# Designing an antibody Fv against a bacterial DUF385 domain-containing protein

Target: MVLDIKSPSSFITKVSTISRKSNELRTVKLRVVYKDGFFYLTRRNKDSSWYKNLLKNQYAEIEINNNLLKGEASEMLDEKEKLEISKIKFADERSYEQRFGFRLGIREKIK

Starting heavy (HC) and light (LC) variable domains, each numbered sequentially: VH: QVQLVQSGAEVKKPGASVKVSCETSGYTFTKLIISWVRQAPGHGLEWMGWINPRNGNTNYAQKLQGRVTMTTDTSTSTAYMELRSLRSDDTAVYYCARTSRNDHHFAYWGQGTLVTVSS VL: DIQMTQSPSSVSASVGDRVTITCRASQGISYSVAWFQHKPGKAPKLLIYAADSLESGVPSRFSGSGSGTDFTLTISSLQPEDFATYYCQQEGDHRYTFGQGTRLEIK

Every structure and shift in binding described here comes from prediction, not measurement.

## HC R101F/LC D52L

HC R101 hydrogen-bonds through its backbone to target R94 and lies near the like-charged target R44. LC D52 forms a salt bridge with target K29. (From here on, residues without HC or LC are the target's.) With both made hydrophobic, the mutant comes out far behind the starting design in the prediction. No reliable complex emerges, so the cause is unclear, although leucine cannot pair with a lysine's charge.

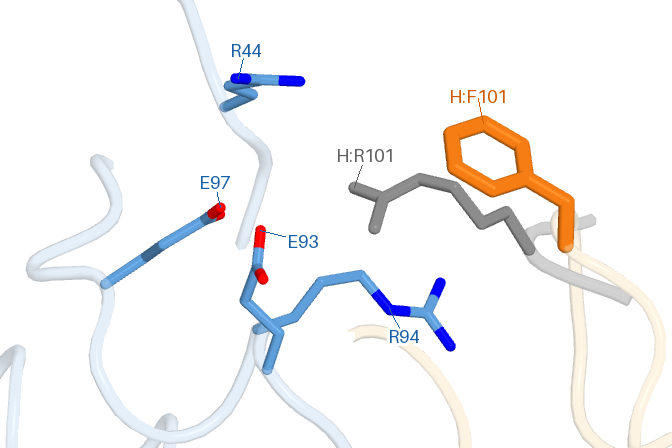
HC R101F beside target R44, E93, R94 and E97, with the old side chain gray, the new one orange and target residues blue. Dashes in these pictures mark polar contacts in a single prediction; only those that persist from model to model count as bonds in the text.

## LC S30G/LC D93N

LC S30 rests against T13, and LC D93 shares a backbone hydrogen bond with S10. The mutant scores level with the starting design, which remains the running best. Both new residues only graze the target, but a new bond from framework LC S67 to E63 may compensate.

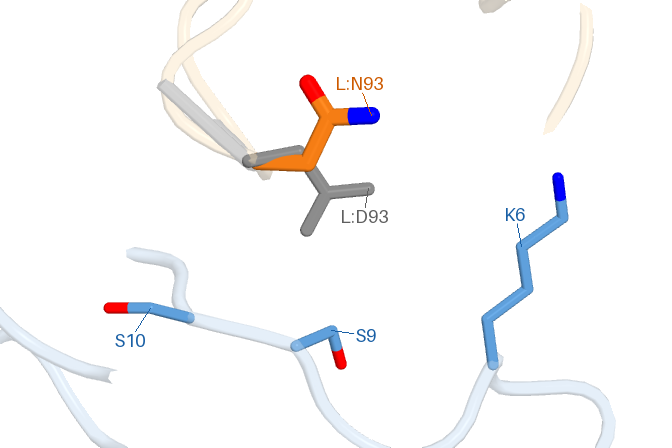
LC D93N with target K6, S9 and S10.

## HC R54M/LC G28Y/LC Y31Q/LC E91Y

HC R54 lies against Y96, LC G28 brushes N65, and the LC E91 backbone bonds to R31. LC Y31 contacts I12, T13, K14, K29 and E63, hydrogen-bonding to E63 and the I12 backbone. By the model, this mutant is far less likely to bind and is dropped. It has no dependable pose to inspect, but losing the well-connected tyrosine is one plausible cause.

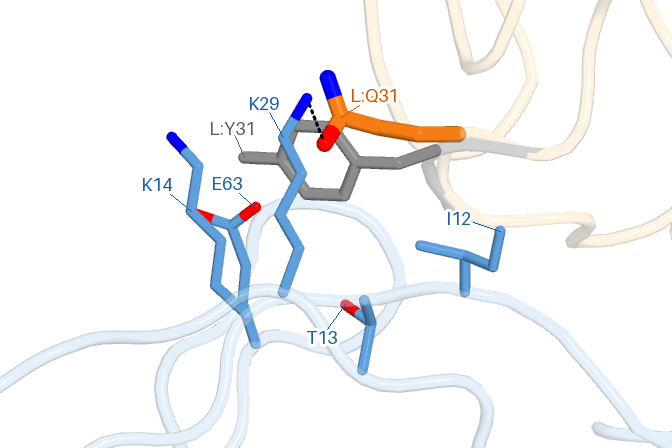
LC Y31Q with target I12, T13, K14, K29 and E63.

## HC I33P/LC D93N

HC I33 packs against A91 and D92, while LC D93 holds the S10 backbone. The mutant scores below the running best. Proline keeps D92 but loses A91, and LC N93 again hardly reaches S10. Since LC D93N also appeared in a neutral mutant, the shorter reach of proline is the likelier problem.

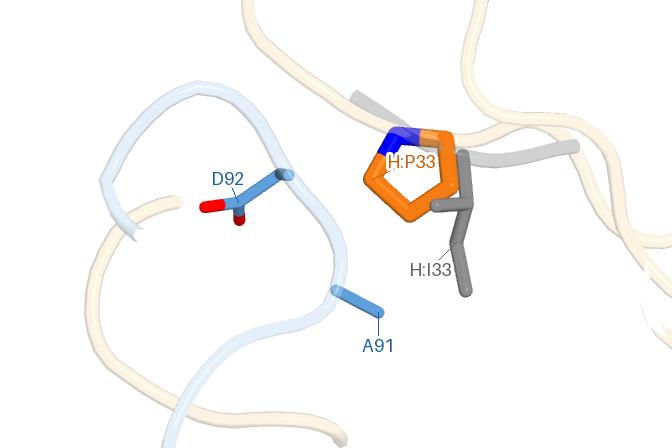
HC I33P with target A91 and D92.

## HC L32H/LC G28N

HC L32 sits against D92, and LC G28 makes only glancing contact with N65. This pair comes out behind in the prediction. LC N28 bonds to N65, and LC S30 gains bonds to I12 and T13. However, HC H32 retreats from D92 and HC K31 loses its backbone bond to E93, losses that may outweigh the gains.

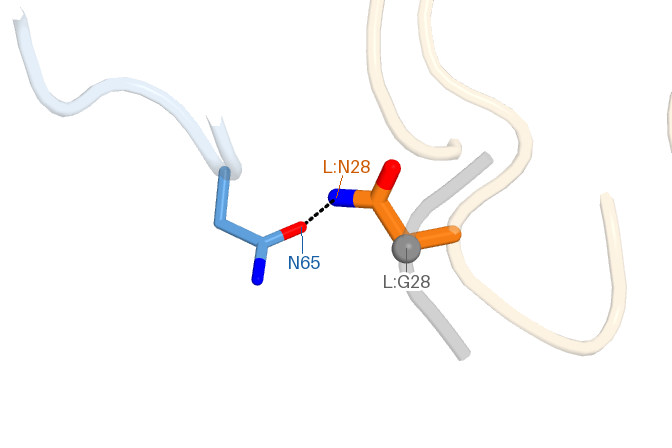
LC G28N with target N65.

## HC D103G/HC H104Q/LC D52S/LC D93N

HC D103 and LC D52 form salt bridges with R94 and K29, respectively. HC H104 has no lasting contact, and LC D93 bonds to the S10 backbone. The mutant scores above the starting design and becomes the running best.

Hydrogen bonds replace both bridges, from the HC G103 backbone and from LC S52. HC Q104 packs against F90 and bonds to the K89 and A91 backbone, while LC N93 touches S9 and adds a bond to S10. LC I29 and LC S30 also engage N65. Amides suit exposed backbone, which may explain the gain, but no single change can be credited.

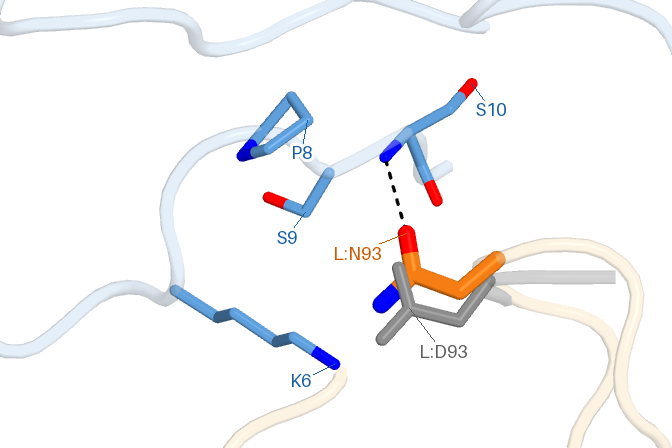
LC D93N with target K6, P8, S9 and S10.

## HC R101N/LC S30G/LC G92L/LC N93G

HC R101 now just skims R94, as LC G92 does S10 and R31. LC S30 contacts F11 and bonds to N65, and LC N93 holds S9 and S10. The model finds this mutant less likely to bind than the running best. LC L92 reaches F11 and HC N101 adds little, while the two glycines give up the N65 bonds and part of the hold on S9 and S10. Those losses probably dominate.

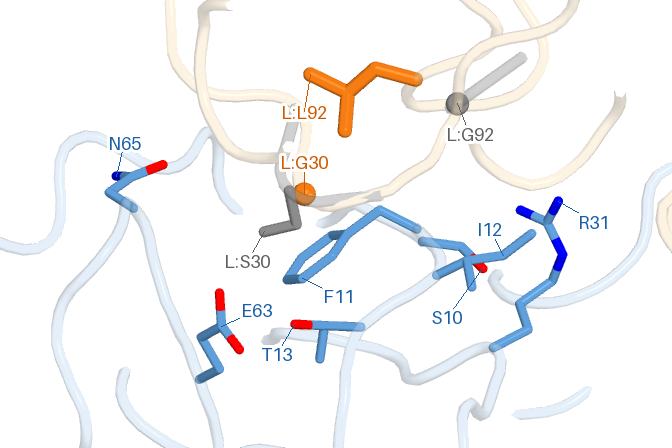
LC S30G/LC G92L with target S10, F11, I12, T13, R31, E63 and N65.

## HC G103D/LC S53D

HC G103 bonds through its backbone to R94, and LC S53 hydrogen-bonds to K29. The mutant comes out ahead in the prediction, and both changes are kept. The restored HC D103 now pairs with R31 instead of its original partner R94, whose backbone bond passes to HC R101. LC D53 forms a salt bridge with K29. Matching two positive side chains with carboxylates likely accounts for the improvement.

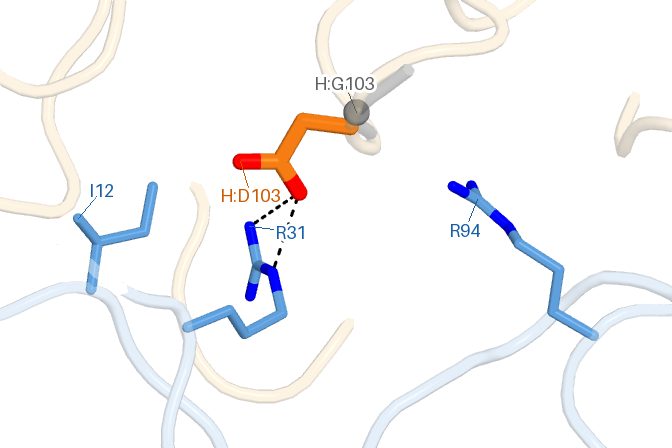
HC G103D with target I12, R31 and R94.

## LC S30D/LC G92I

LC S30 hydrogen-bonds to N65, while LC G92 scarcely meets S10. By the model, the mutant is more likely to bind, and it becomes the running best. LC D30 fits against F11, T13, I64 and N65, bonding to the N65 backbone. LC I92 also contacts F11, and LC N93 gains a bond to the P8 backbone. Covering the aromatic F11 with both residues is a plausible source of the gain.

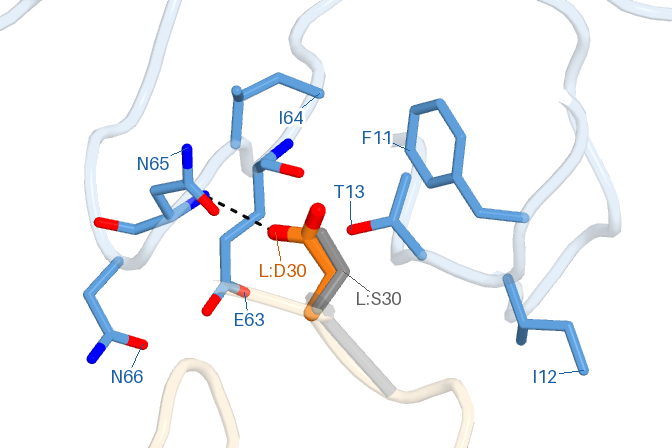
LC S30D with target F11, I12, T13, E63, I64, N65 and N66.

## HC N55H/LC D30T/LC Y31R/LC I92T

HC N55 bonds to Y96, LC D30 and LC I92 share F11, and LC Y31 spans I12 to K14, K29 and E63. The mutant scores far below the running best. HC H55 keeps the Y96 bond, but LC T30 loses its packing on T13 and I64, and LC T92 only brushes F11. LC R31 forms a salt bridge with E63 yet places positive charge beside K14. Repulsion and thinner packing probably both contribute.

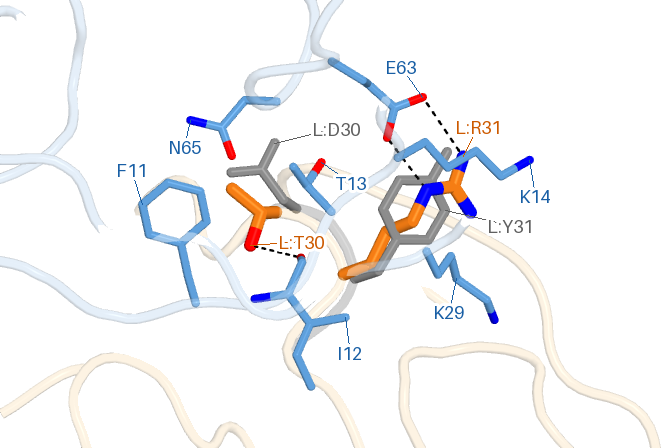
LC Y31R/LC D30T with target F11, I12, T13, K14, K29, E63 and N65.

## LC Y31I/LC H94Y

LC Y31 packs broadly and bonds to E63. LC H94 bonds to the I88 backbone and lies against F90 and A91. In the prediction, the mutant falls behind the running best. LC Y94 makes wider contact and bonds to the K89 backbone instead, while HC Q104 loses its A91 bond. LC I31 misses K14 and E63, suggesting that hydrophobic bulk alone cannot replace tyrosine's reach and hydroxyl.

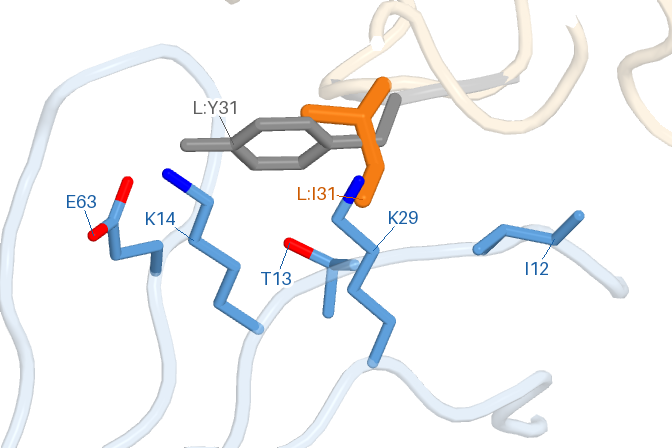
LC Y31I with target I12, T13, K14, K29 and E63.

## HC R101A/LC G28S/LC D30N/LC N93S

The HC R101 backbone bonds to R94, and LC G28 grazes N65. LC D30 and LC N93 bond to the backbone at N65 and at P8 and S10, respectively. The model rates this mutant about as likely to bind, so the running best stands. HC A101, LC N30 and LC S93 keep the R94, N65 and S10 bonds, and LC S28 adds one to N65, perhaps offsetting lost contacts with P8, S9 and I64. The arginine side chain appears dispensable.

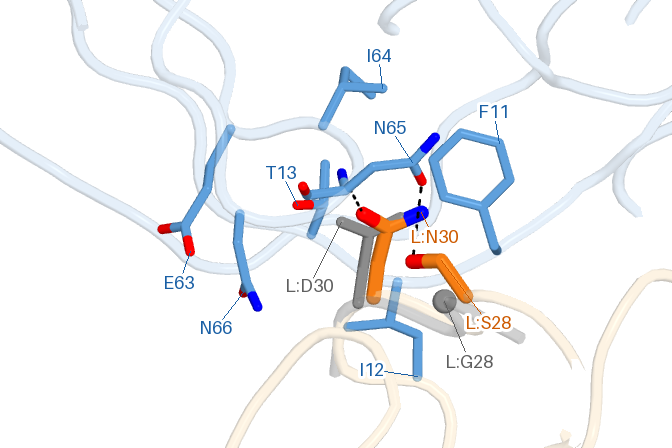
LC D30N/LC G28S with target F11, I12, T13, E63, I64, N65 and N66.

## HC N52E/LC S52V/LC I92N/LC N93S

HC N52 bonds to the A91 backbone and LC S52 to K29. LC I92 covers F11, and LC N93 holds P8 to S10. This mutant comes out far behind in the prediction. HC E52 loses the A91 bond and sits against the acidic D92, and HC N55 releases Y96. LC V52 cannot hydrogen-bond to K29, LC N92 withdraws from F11, and LC S93 keeps only S10. Several mismatches probably add up.

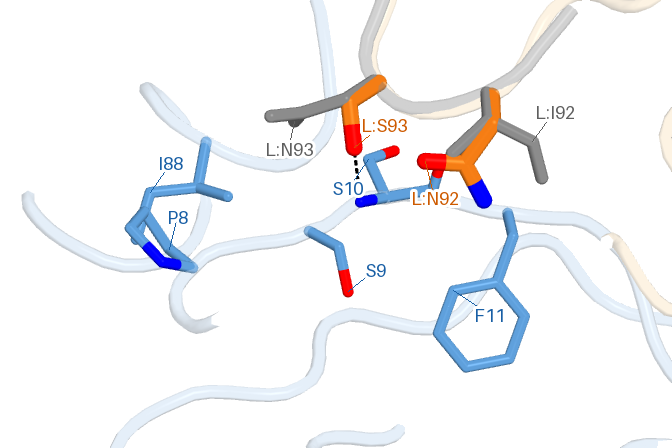
LC N93S/LC I92N with target P8, S9, S10, F11 and I88.

## HC L32Y/HC R54I

HC L32 contacts D92, while HC R54 lies against Y96 and now forms a salt bridge with E93. The mutant scores on a par with the running best and is not adopted. HC Y32 hardly meets D92, HC I54 keeps only Y96, and the HC K31 bond to E93 disappears. The contacts do not explain this tolerance, and they weaken the case that similar losses harmed the HC L32H mutant.

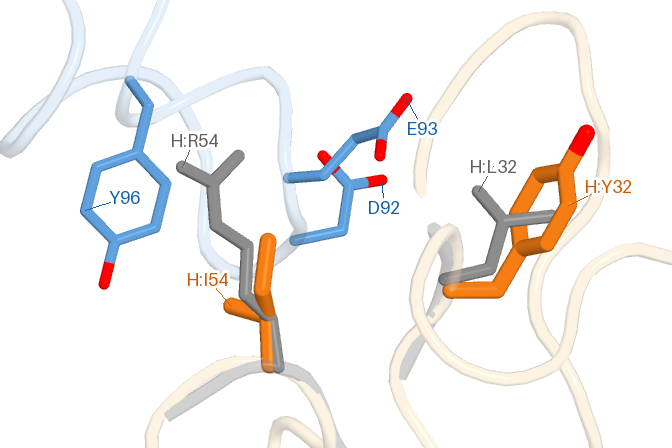
HC R54I/HC L32Y with target D92, E93 and Y96.

## LC E91K/LC I92Q

In the running best, LC E91 forms a salt bridge with R31, and LC I92 packs against F11. The mutant is far less likely to bind, by the model. LC Q92 still contacts F11, whereas LC K91 touches I12 and brings a positive charge close to R31. Turning attraction into repulsion is the likeliest cause, though the change is not tested alone.

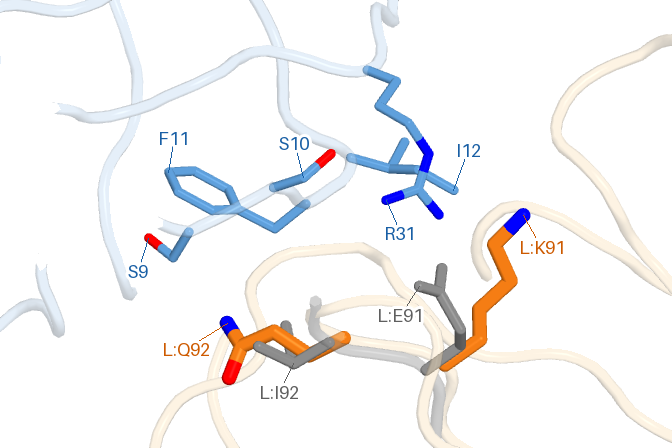
LC I92Q/LC E91K with target S9, S10, F11, I12 and R31.

## HC N52A/HC N55F/LC I29V/LC Y31T

HC N52 and HC N55 bond to the A91 backbone and Y96, respectively. LC I29 lightly touches I12 and N65, and LC Y31 makes its broad contact. The mutant scores below the running best. HC A52 and HC F55 lose both bonds, although the phenylalanine packs against Y96, and LC V29 changes little. LC T31 holds I12 and K29 but misses T13, K14 and E63. Both chains probably contribute to the decline.

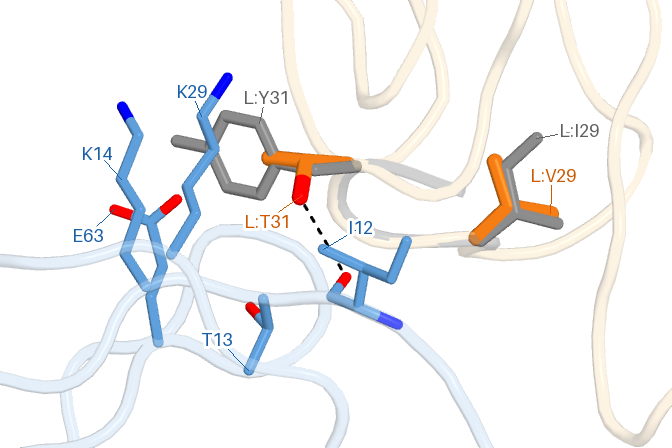
LC Y31T/LC I29V with target I12, T13, K14, K29 and E63.

## What the predictions favor

The best design overall is the one reached with LC S30D/LC G92I. It differs from the start by HC H104Q/LC S30D/LC D52S/LC S53D/LC G92I/LC D93N, scores far above it, and has a confidently predicted interface.

Final design: VH: QVQLVQSGAEVKKPGASVKVSCETSGYTFTKLIISWVRQAPGHGLEWMGWINPRNGNTNYAQKLQGRVTMTTDTSTSTAYMELRSLRSDDTAVYYCARTSRNDQHFAYWGQGTLVTVSS VL: DIQMTQSPSSVSASVGDRVTITCRASQGIDYSVAWFQHKPGKAPKLLIYAASDLESGVPSRFSGSGSGTDFTLTISSLQPEDFATYYCQQEINHRYTFGQGTRLEIK

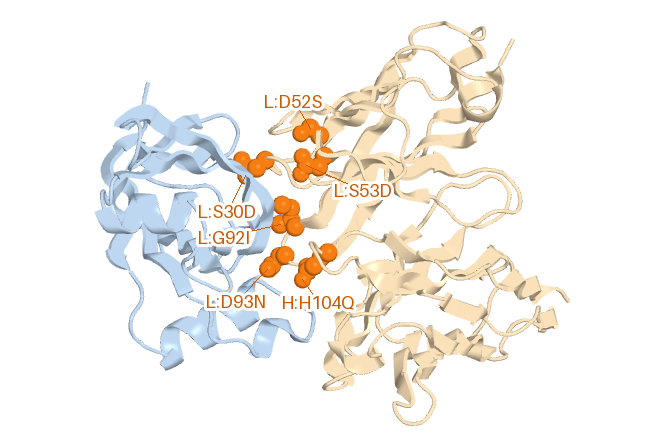
The final complex, with the target pale blue, the binder pale orange and side chains that differ from the start as orange spheres.

Along the target's S9 to K14 strand, the predictions favor tyrosine at LC 31, where it combines broad packing with a bond to E63; every mutant replacing it falls behind. Around F11, they favor hydrophobic isoleucine at LC 92 together with aspartate or asparagine at LC 30.

The basic residues call for acidic partners: LC D53 for K29, supported by a small polar LC S52, and HC D103 and LC E91 for R31. Exposed backbone suits hydrogen-bonding side chains, with LC N93 at P8 and S10, LC H94 at I88, and HC N52 and HC Q104 at A91, where HC I33 adds packing. HC 32, HC 54 and HC 101 tolerate some substitutions.

Because the changes always come in groups, these preferences are inferences. The predictions argue against positive charge beside K14 or R31, an acid at HC 52 beside D92, hydrophobic residues at LC 52, proline at HC 33 and small polar residues at LC 92.